# Minibinder variants against a Streptococcus SMI1 / KNR4 family protein

The target was an SMI1 / KNR4 family protein from Streptococcus.

Target sequence: MEQDIFGFEFPSFYHQFLLEWDEVDPYEIGDSGICLYAKEDLLERNETYQIEVDEPDFFMIGQEGDLAYFIKKNADDCIYENDLGALGSLEMQKVAATVYDFIDKVLEKRL

Starting binder sequence: SALRELRATLRKALAHLIGIINRIFRKITEYVGAGDKSRLSLKIIRQDKSDLPAHKAKKARTQRRIRAVEALIGN

Predicted complex (target, then binder):
Amino acid sequence: MEQDIFGFEFPSFYHQFLLEWDEVDPYEIGDSGICLYAKEDLLERNETYQIEVDEPDFFMIGQEGDLAYFIKKNADDCIYENDLGALGSLEMQKVAATVYDFIDKVLEKRL
Amino acid sequence: SALRELRATLRKALAHLIGIINRIFRKITEYVGAGDKSRLSLKIIRQDKSDLPAHKAKKARTQRRIRAVEALIGN
Repeated sequence: MEQDIFGFEFPSFYHQFLLEWDEVDPYEIGDSGICLYAKEDLLERNETYQIEVDEPDFFMIGQEGDLAYFIKKNADDCIYENDLGALGSLEMQKVAATVYDFIDKVLEKRL
Repeated sequence: SALRELRATLRKALAHLIGIINRIFRKITEYVGAGDKSRLSLKIIRQDKSDLPAHKAKKARTQRRIRAVEALIGN
């Protein structure tokens, strides 16, 4: 159960994305440089980047270098963006309504 | 003051970046030392190696910004 493993339930569309991308490799969005983590890597990625310490209401799901992408725990389906060097200092920026909307915007270069 | 608030923000960012760099370096070192017995994913280690230069560059820029703010405060 997601609650037992991750400590919260994933937003509906992100849960659906992880069911569809059931691979061990990260999902790379076209040639953008952005990847969304495989489910098995999520806990390690959040531990390495210390998200629970700096942004306990969020959960990191992907990145491009210093730019990180998040879901908000127990809130909505939106995708949020922040600079890893600004965690805990700058507000998270809402960049898409769902993970699928995010993927579409990145592929269309609308971000 | 606005400068003292900026300094505090930058110091927090620097501490976070130092932590990220140290954790990534430790994971890479653990992977190399463990060889075939490592439980760390090769894909994660490759990604960490690829990202480390960007994190180091951000750290350096943050350090420069702190020094500039400190000079303006007279600290």

All structures were predicted, and every outcome was computed from the modelled interface rather than measured.

## 1. I24L

I24, on the binder's first helix, rested against target T48 and Y49. With leucine there, the variant ranked higher and became the parent sequence, the basis for further substitutions. L24 only grazed those residues, while binder I20 reached target L84 and binder R23 hydrogen-bonded to target Q50. Moving the side-chain branch away from the backbone may have let the helix settle differently.

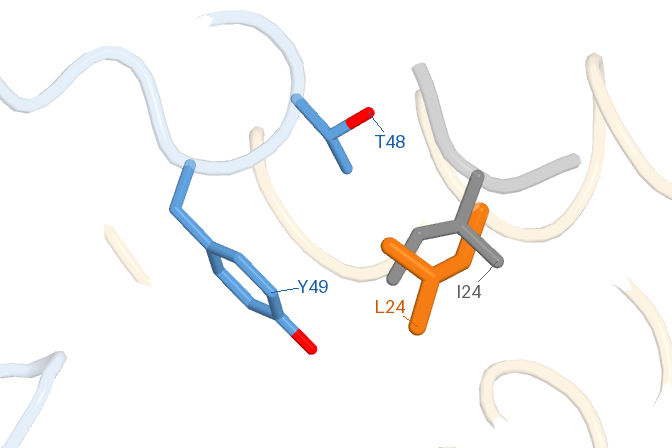
I24L beside target T48 and Y49, with the old side chain gray, the new one orange and target residues blue. Here and below, any dashes link polar atoms that lie close in one sampled model; some don't hold up in repeat predictions, and the text doesn't count them.

## 2. K43W

On the second helix, binder K43 formed salt bridges with target E40 and D41 and a hydrogen bond to the V24 backbone. Tryptophan came out behind the parent sequence. Its ring lay against target P26, C35 and Y37, which probably did not repay the loss of those polar contacts.

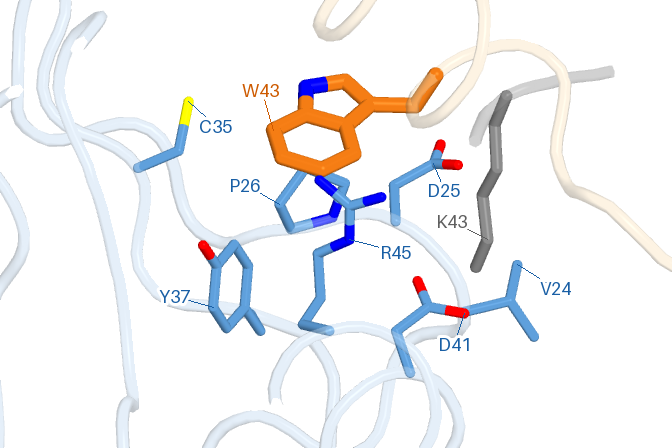
K43W among target V24, P26, C35, Y37 and D41.

## 3. K43Q

The same lysine, paired with target E40 and D41, was changed to glutamine. This variant ranked far lower and could not be placed reliably on the target. The acidic patch seemed to favor a positive charge, and glutamine offered neither that nor tryptophan's broad packing surface.

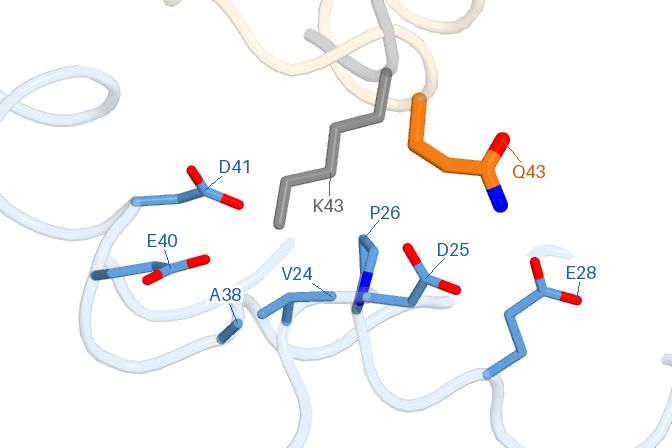
K43Q near target V24, E40 and D41.

## 4. L17T

Threonine replaced first-helix L17, which lay against target G85. The variant came out far ahead and was carried forward. T17 made only slight contact with G85, while binder H16 gained a hydrogen bond to the target L84 backbone and binder A54 met target D66. Glycine leaves the target backbone exposed, and a smaller side chain opposite it may have allowed a closer fit nearby.

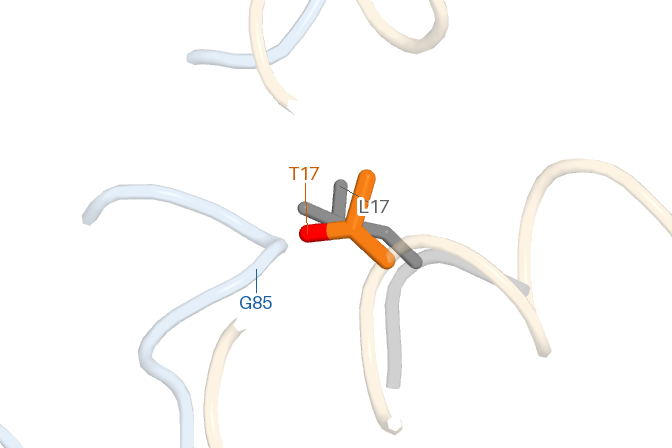
L17T opposite target G85.

## 5. R23N and H55R

Binder R23 hydrogen-bonded to target Q50 and the T48 backbone. Second-helix H55 hydrogen-bonded to target Y49 and nestled among Y49, D66 and L84. Replacing both put the variant far behind, with no dependable binding geometry. Asparagine may have been too short, or arginine too long for the histidine's site, but the effects could not be separated.

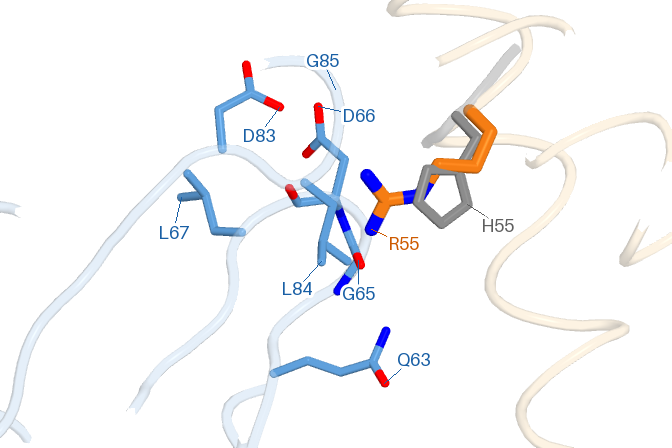
H55R overlaid on the parent sequence's pose, near target Q63, D66, D83 and L84.

## 6. D48L

D48, on the binder's second helix, formed a salt bridge with target R45. Leucine ranked higher and joined the parent sequence. It lightly brushed target E44, R45 and T48, and binder R39 gained contact with target V24 and a salt bridge to E40. Removing a negative charge near target E44 plausibly outweighed the lost pairing with R45.

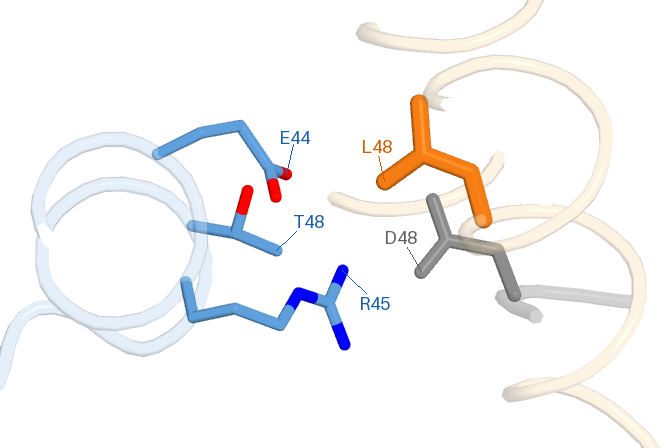
D48L beside target E44, R45 and T48.

## 7. R23Y and K27T

Binder R23 and K27, a turn apart on the first helix, both now formed salt bridges with target E47. R23 also touched target Q50 and the backbone of E47 and T48, while K27 leaned on T48. The double substitution ranked far lower, and its placement was uncertain. Losing both charges facing E47 was one possible cause, and a poorly fitting tyrosine another.

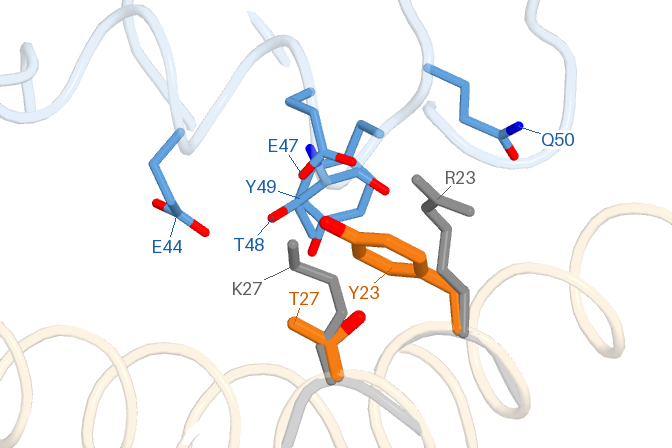
R23Y and K27T overlaid on the parent sequence's pose, near target E47, T48 and Q50.

## 8. Y31G

First-helix Y31 had only marginal contact with target E44. Glycine came out behind in the prediction. It held no consistent contact with the target, and binder R39 lost its hold on target V24 and E40. Glycine may have loosened the helix or removed support for neighboring side chains.

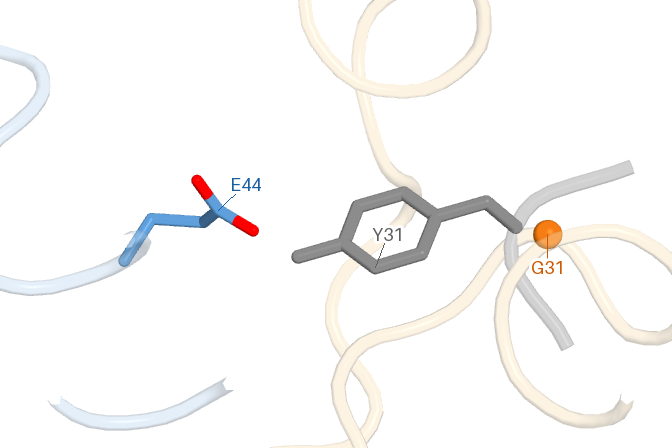
Y31G near target E44.

## 9. I44K

Binder I44, on the second helix, sat against target E44. Lysine ranked lower, even though it kept that contact and added salt bridges to target D41 and E44. Binder Q47 lost contact with target R45, and binder D51 lost its hydrogen bond to target Q63. The new charge pairs apparently came at the expense of the neighboring fit.

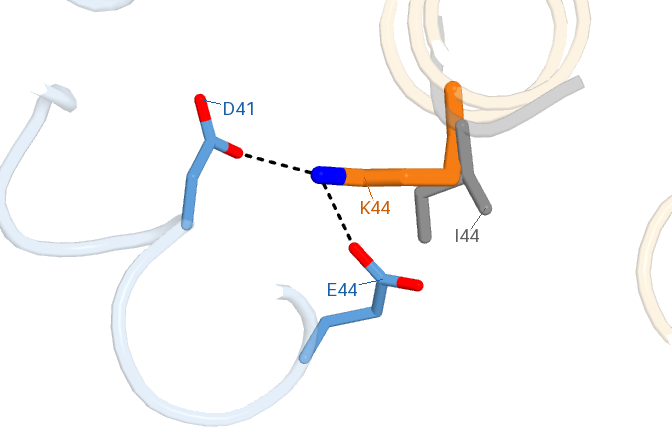
I44K beside target D41 and E44.

## 10. K27T and Q47D

Binder K27 paired with target E47 and touched T48, while second-helix Q47 rested on target R45. The variant fell far behind the parent sequence and gave no trustworthy pose. Both substitutions made the binder more negative against an acidic surface, a possible reason. K27T also appeared in variant 7, but its effect was not isolated in either.

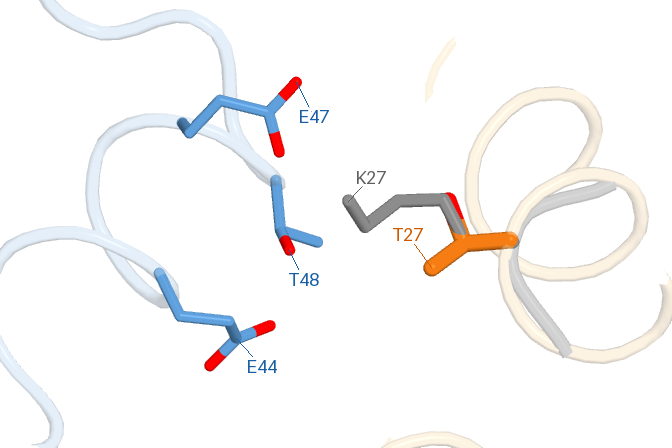
K27T overlaid on the parent sequence's pose, near target E44, E47 and T48.

## 11. K43R and L48F

Binder K43 engaged target V24, E40 and D41, and binder L48 skimmed target E44, R45 and T48. Together the substitutions ranked lower. Arginine kept the lysine's interactions, while phenylalanine pressed against target E44 and T48, and binder K27 lost its contact with T48. Crowding by the ring was plausible, although arginine could also have contributed.

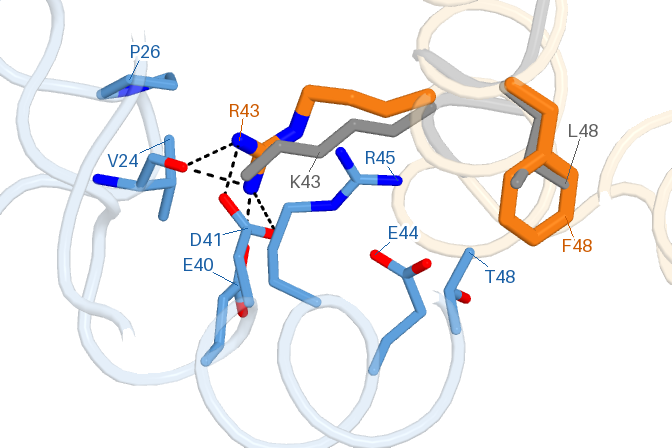
K43R and L48F with target V24, E40, D41, E44 and T48.

## 12. R23I

Binder R23 paired with target E47, hydrogen-bonded to the backbone of E47 and T48, and lay along Q50. Isoleucine ranked about level with the parent sequence and was not kept. Only the packing against Q50 remained, suggesting that a side chain covering this spot could do without arginine's polar bonds.

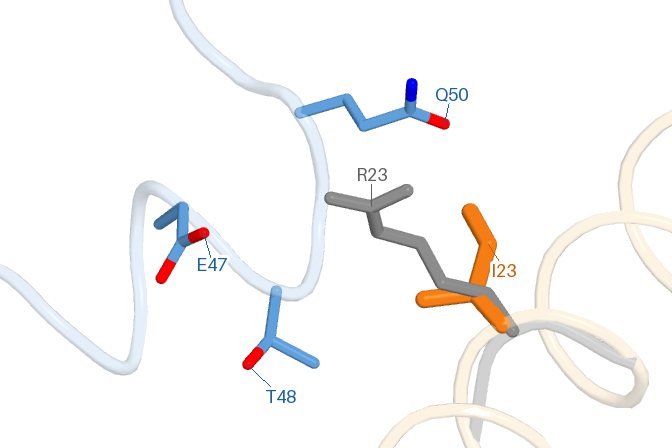
R23I beside target E47, T48 and Q50.

## 13. R23A and L40I

Alanine replaced binder R23, which contacted target E47, T48 and Q50, and isoleucine replaced second-helix L40, which grazed target E40 and D41. This pair came out behind. A23 made no lasting target contact, I40 just reached target E40, and binder D51 lost its hydrogen bond to target Q63. The contact losses pointed toward R23A, though L40I could have played a part.

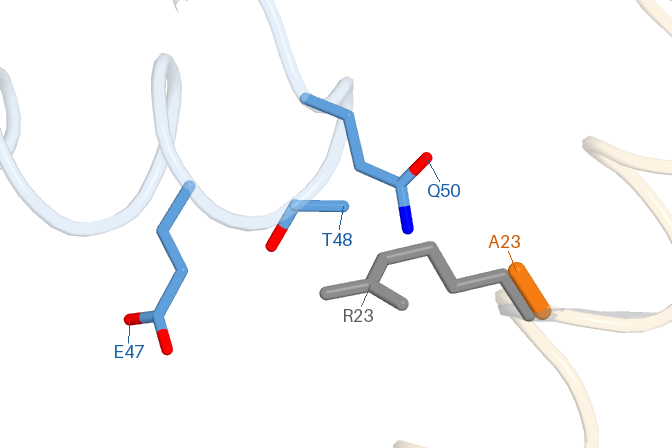
R23A near target E47, T48 and Q50.

## 14. A13I and K58A

First-helix A13 scarcely reached target G85, while second-helix K58 formed salt bridges with target D66 and D83. The variant came out ahead, and both substitutions entered the parent sequence. I13 packed against target A86 and L90, A58 kept only faint contact with D66, and binder H16 traded its hydrogen bond to the target L84 backbone for one to D54. Added hydrophobic contact may have outweighed the lost salt bridges, but neither substitution was tested alone.

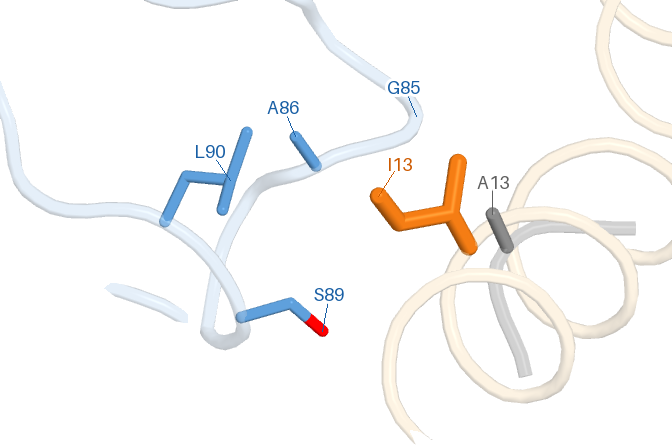
A13I among target G85, A86, S89 and L90.

## 15. Q47F

Binder Q47 lay against target R45. Phenylalanine left the ranking essentially unchanged, so glutamine stayed. The ring kept the R45 contact and also reached target P26 and D41. The contacts did not explain why this wider footprint brought no gain.

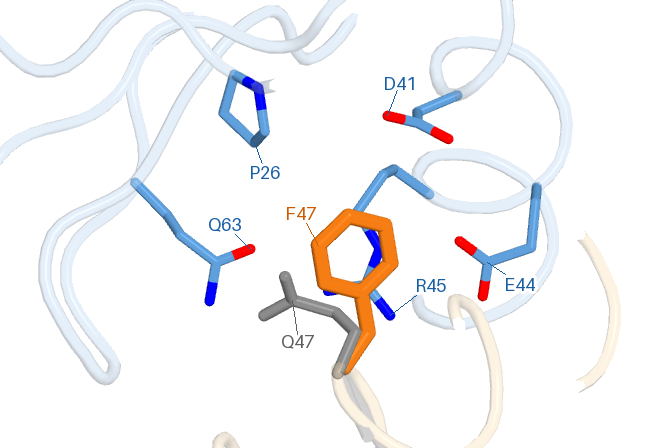
Q47F with target P26, D41 and R45.

## 16. R23A

Binder R23, still engaging target E47, T48 and Q50, was changed to alanine alone. The variant ranked far lower. A23 had no stable target contact, the binder shifted, and the hydrogen bond from binder D51 to target Q63 disappeared. Since isoleucine had been tolerated, this position probably needed enough bulk to brace against Q50, more than it needed a charge.

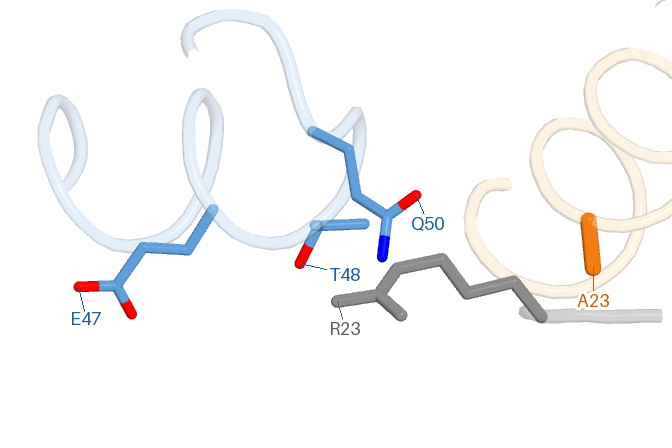
R23A opposite target E47, T48 and Q50.

## 17. I44L

Leucine replaced binder I44, which touched target E44. The prediction put the two about even, and the parent sequence was retained. L44 made the same contact, and binder H16 regained its hydrogen bond to the target L84 backbone. Either aliphatic shape seemed to suit this site.

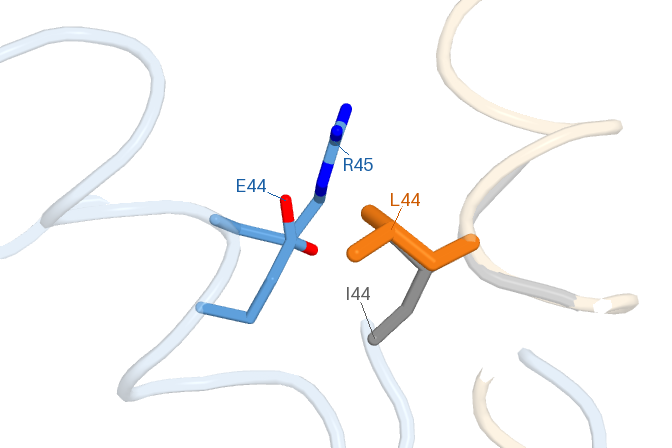
I44L beside target E44 and R45.

## 18. L24F

Binder L24 sat in light contact with target T48 and Y49. Phenylalanine came out behind. It packed more fully against both, but binder I20 lost contact with Y49, and binder R23 lost its bonds to target E47 while gaining one to Q50. As with the original isoleucine, closer packing here seemed to compromise the fit of neighboring residues.

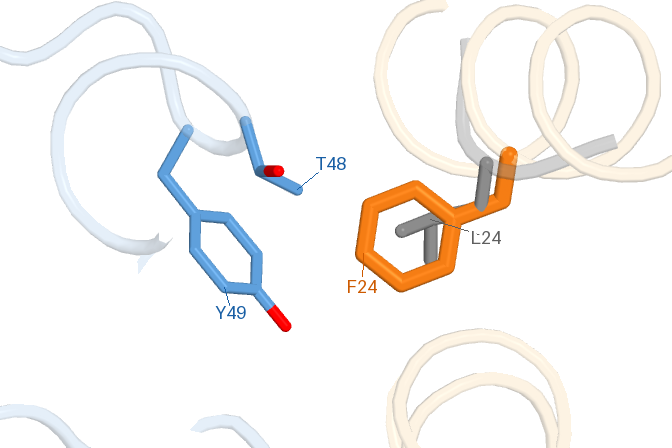
L24F beside target T48 and Y49.

## The highest-ranked design

Variant 14 was the best overall and ranked far above the starting binder. It carried A13I, L17T, I24L, D48L and K58A, and its interface was predicted with confidence.

Final binder sequence: SALRELRATLRKILAHTIGIINRLFRKITEYVGAGDKSRLSLKIIRQLKSDLPAHKAAKARTQRRIRAVEALIGN

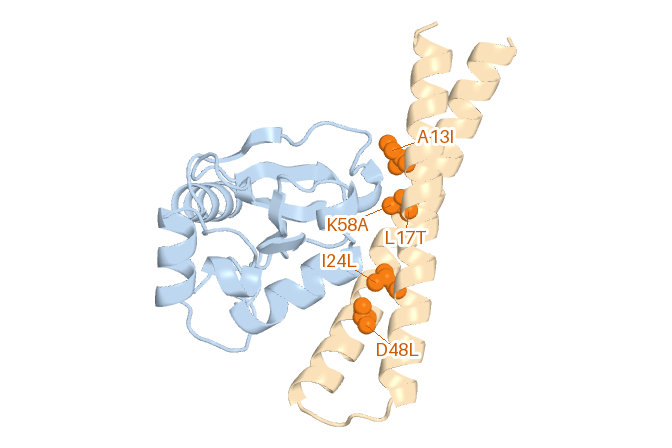
The final complex, with the target pale blue, the binder pale orange and side chains that differ from the start as orange spheres.

## What the predictions favored

On the binder's first helix, the favored design placed hydrophobic I13 against target A86 and L90, and I20 against Y49 and L84, with H16 hydrogen-bonding to target D54. The predictions preferred threonine to leucine at binder position 17, opposite target G85, and a lightly touching leucine at 24. Position 23 needed a side chain that reached target Q50, as arginine and isoleucine did, while binder K27 supplied a positive charge near target E47.

On the second helix, basic R39 and K43 met the target's E40 and D41 patch. Isoleucine or leucine suited binder position 44, glutamine or phenylalanine suited 47, and leucine was preferred to aspartate at 48. Binder D51 and H55 made polar contacts around target R45, Y49 and Q63, and binder A54 and R61 met target D66, although none of these four was varied alone.

The predictions argued against removing the charge at binder position 43, and against alanine at 23, phenylalanine at 24, glycine at 31 and lysine at 44. Pairs containing K27T, H55R or L48F also ranked lower, with the responsible substitution unresolved. Extra salt bridges or larger rings did not by themselves improve predicted binding, which tended to favor side chains that let their neighbors stay seated on the target.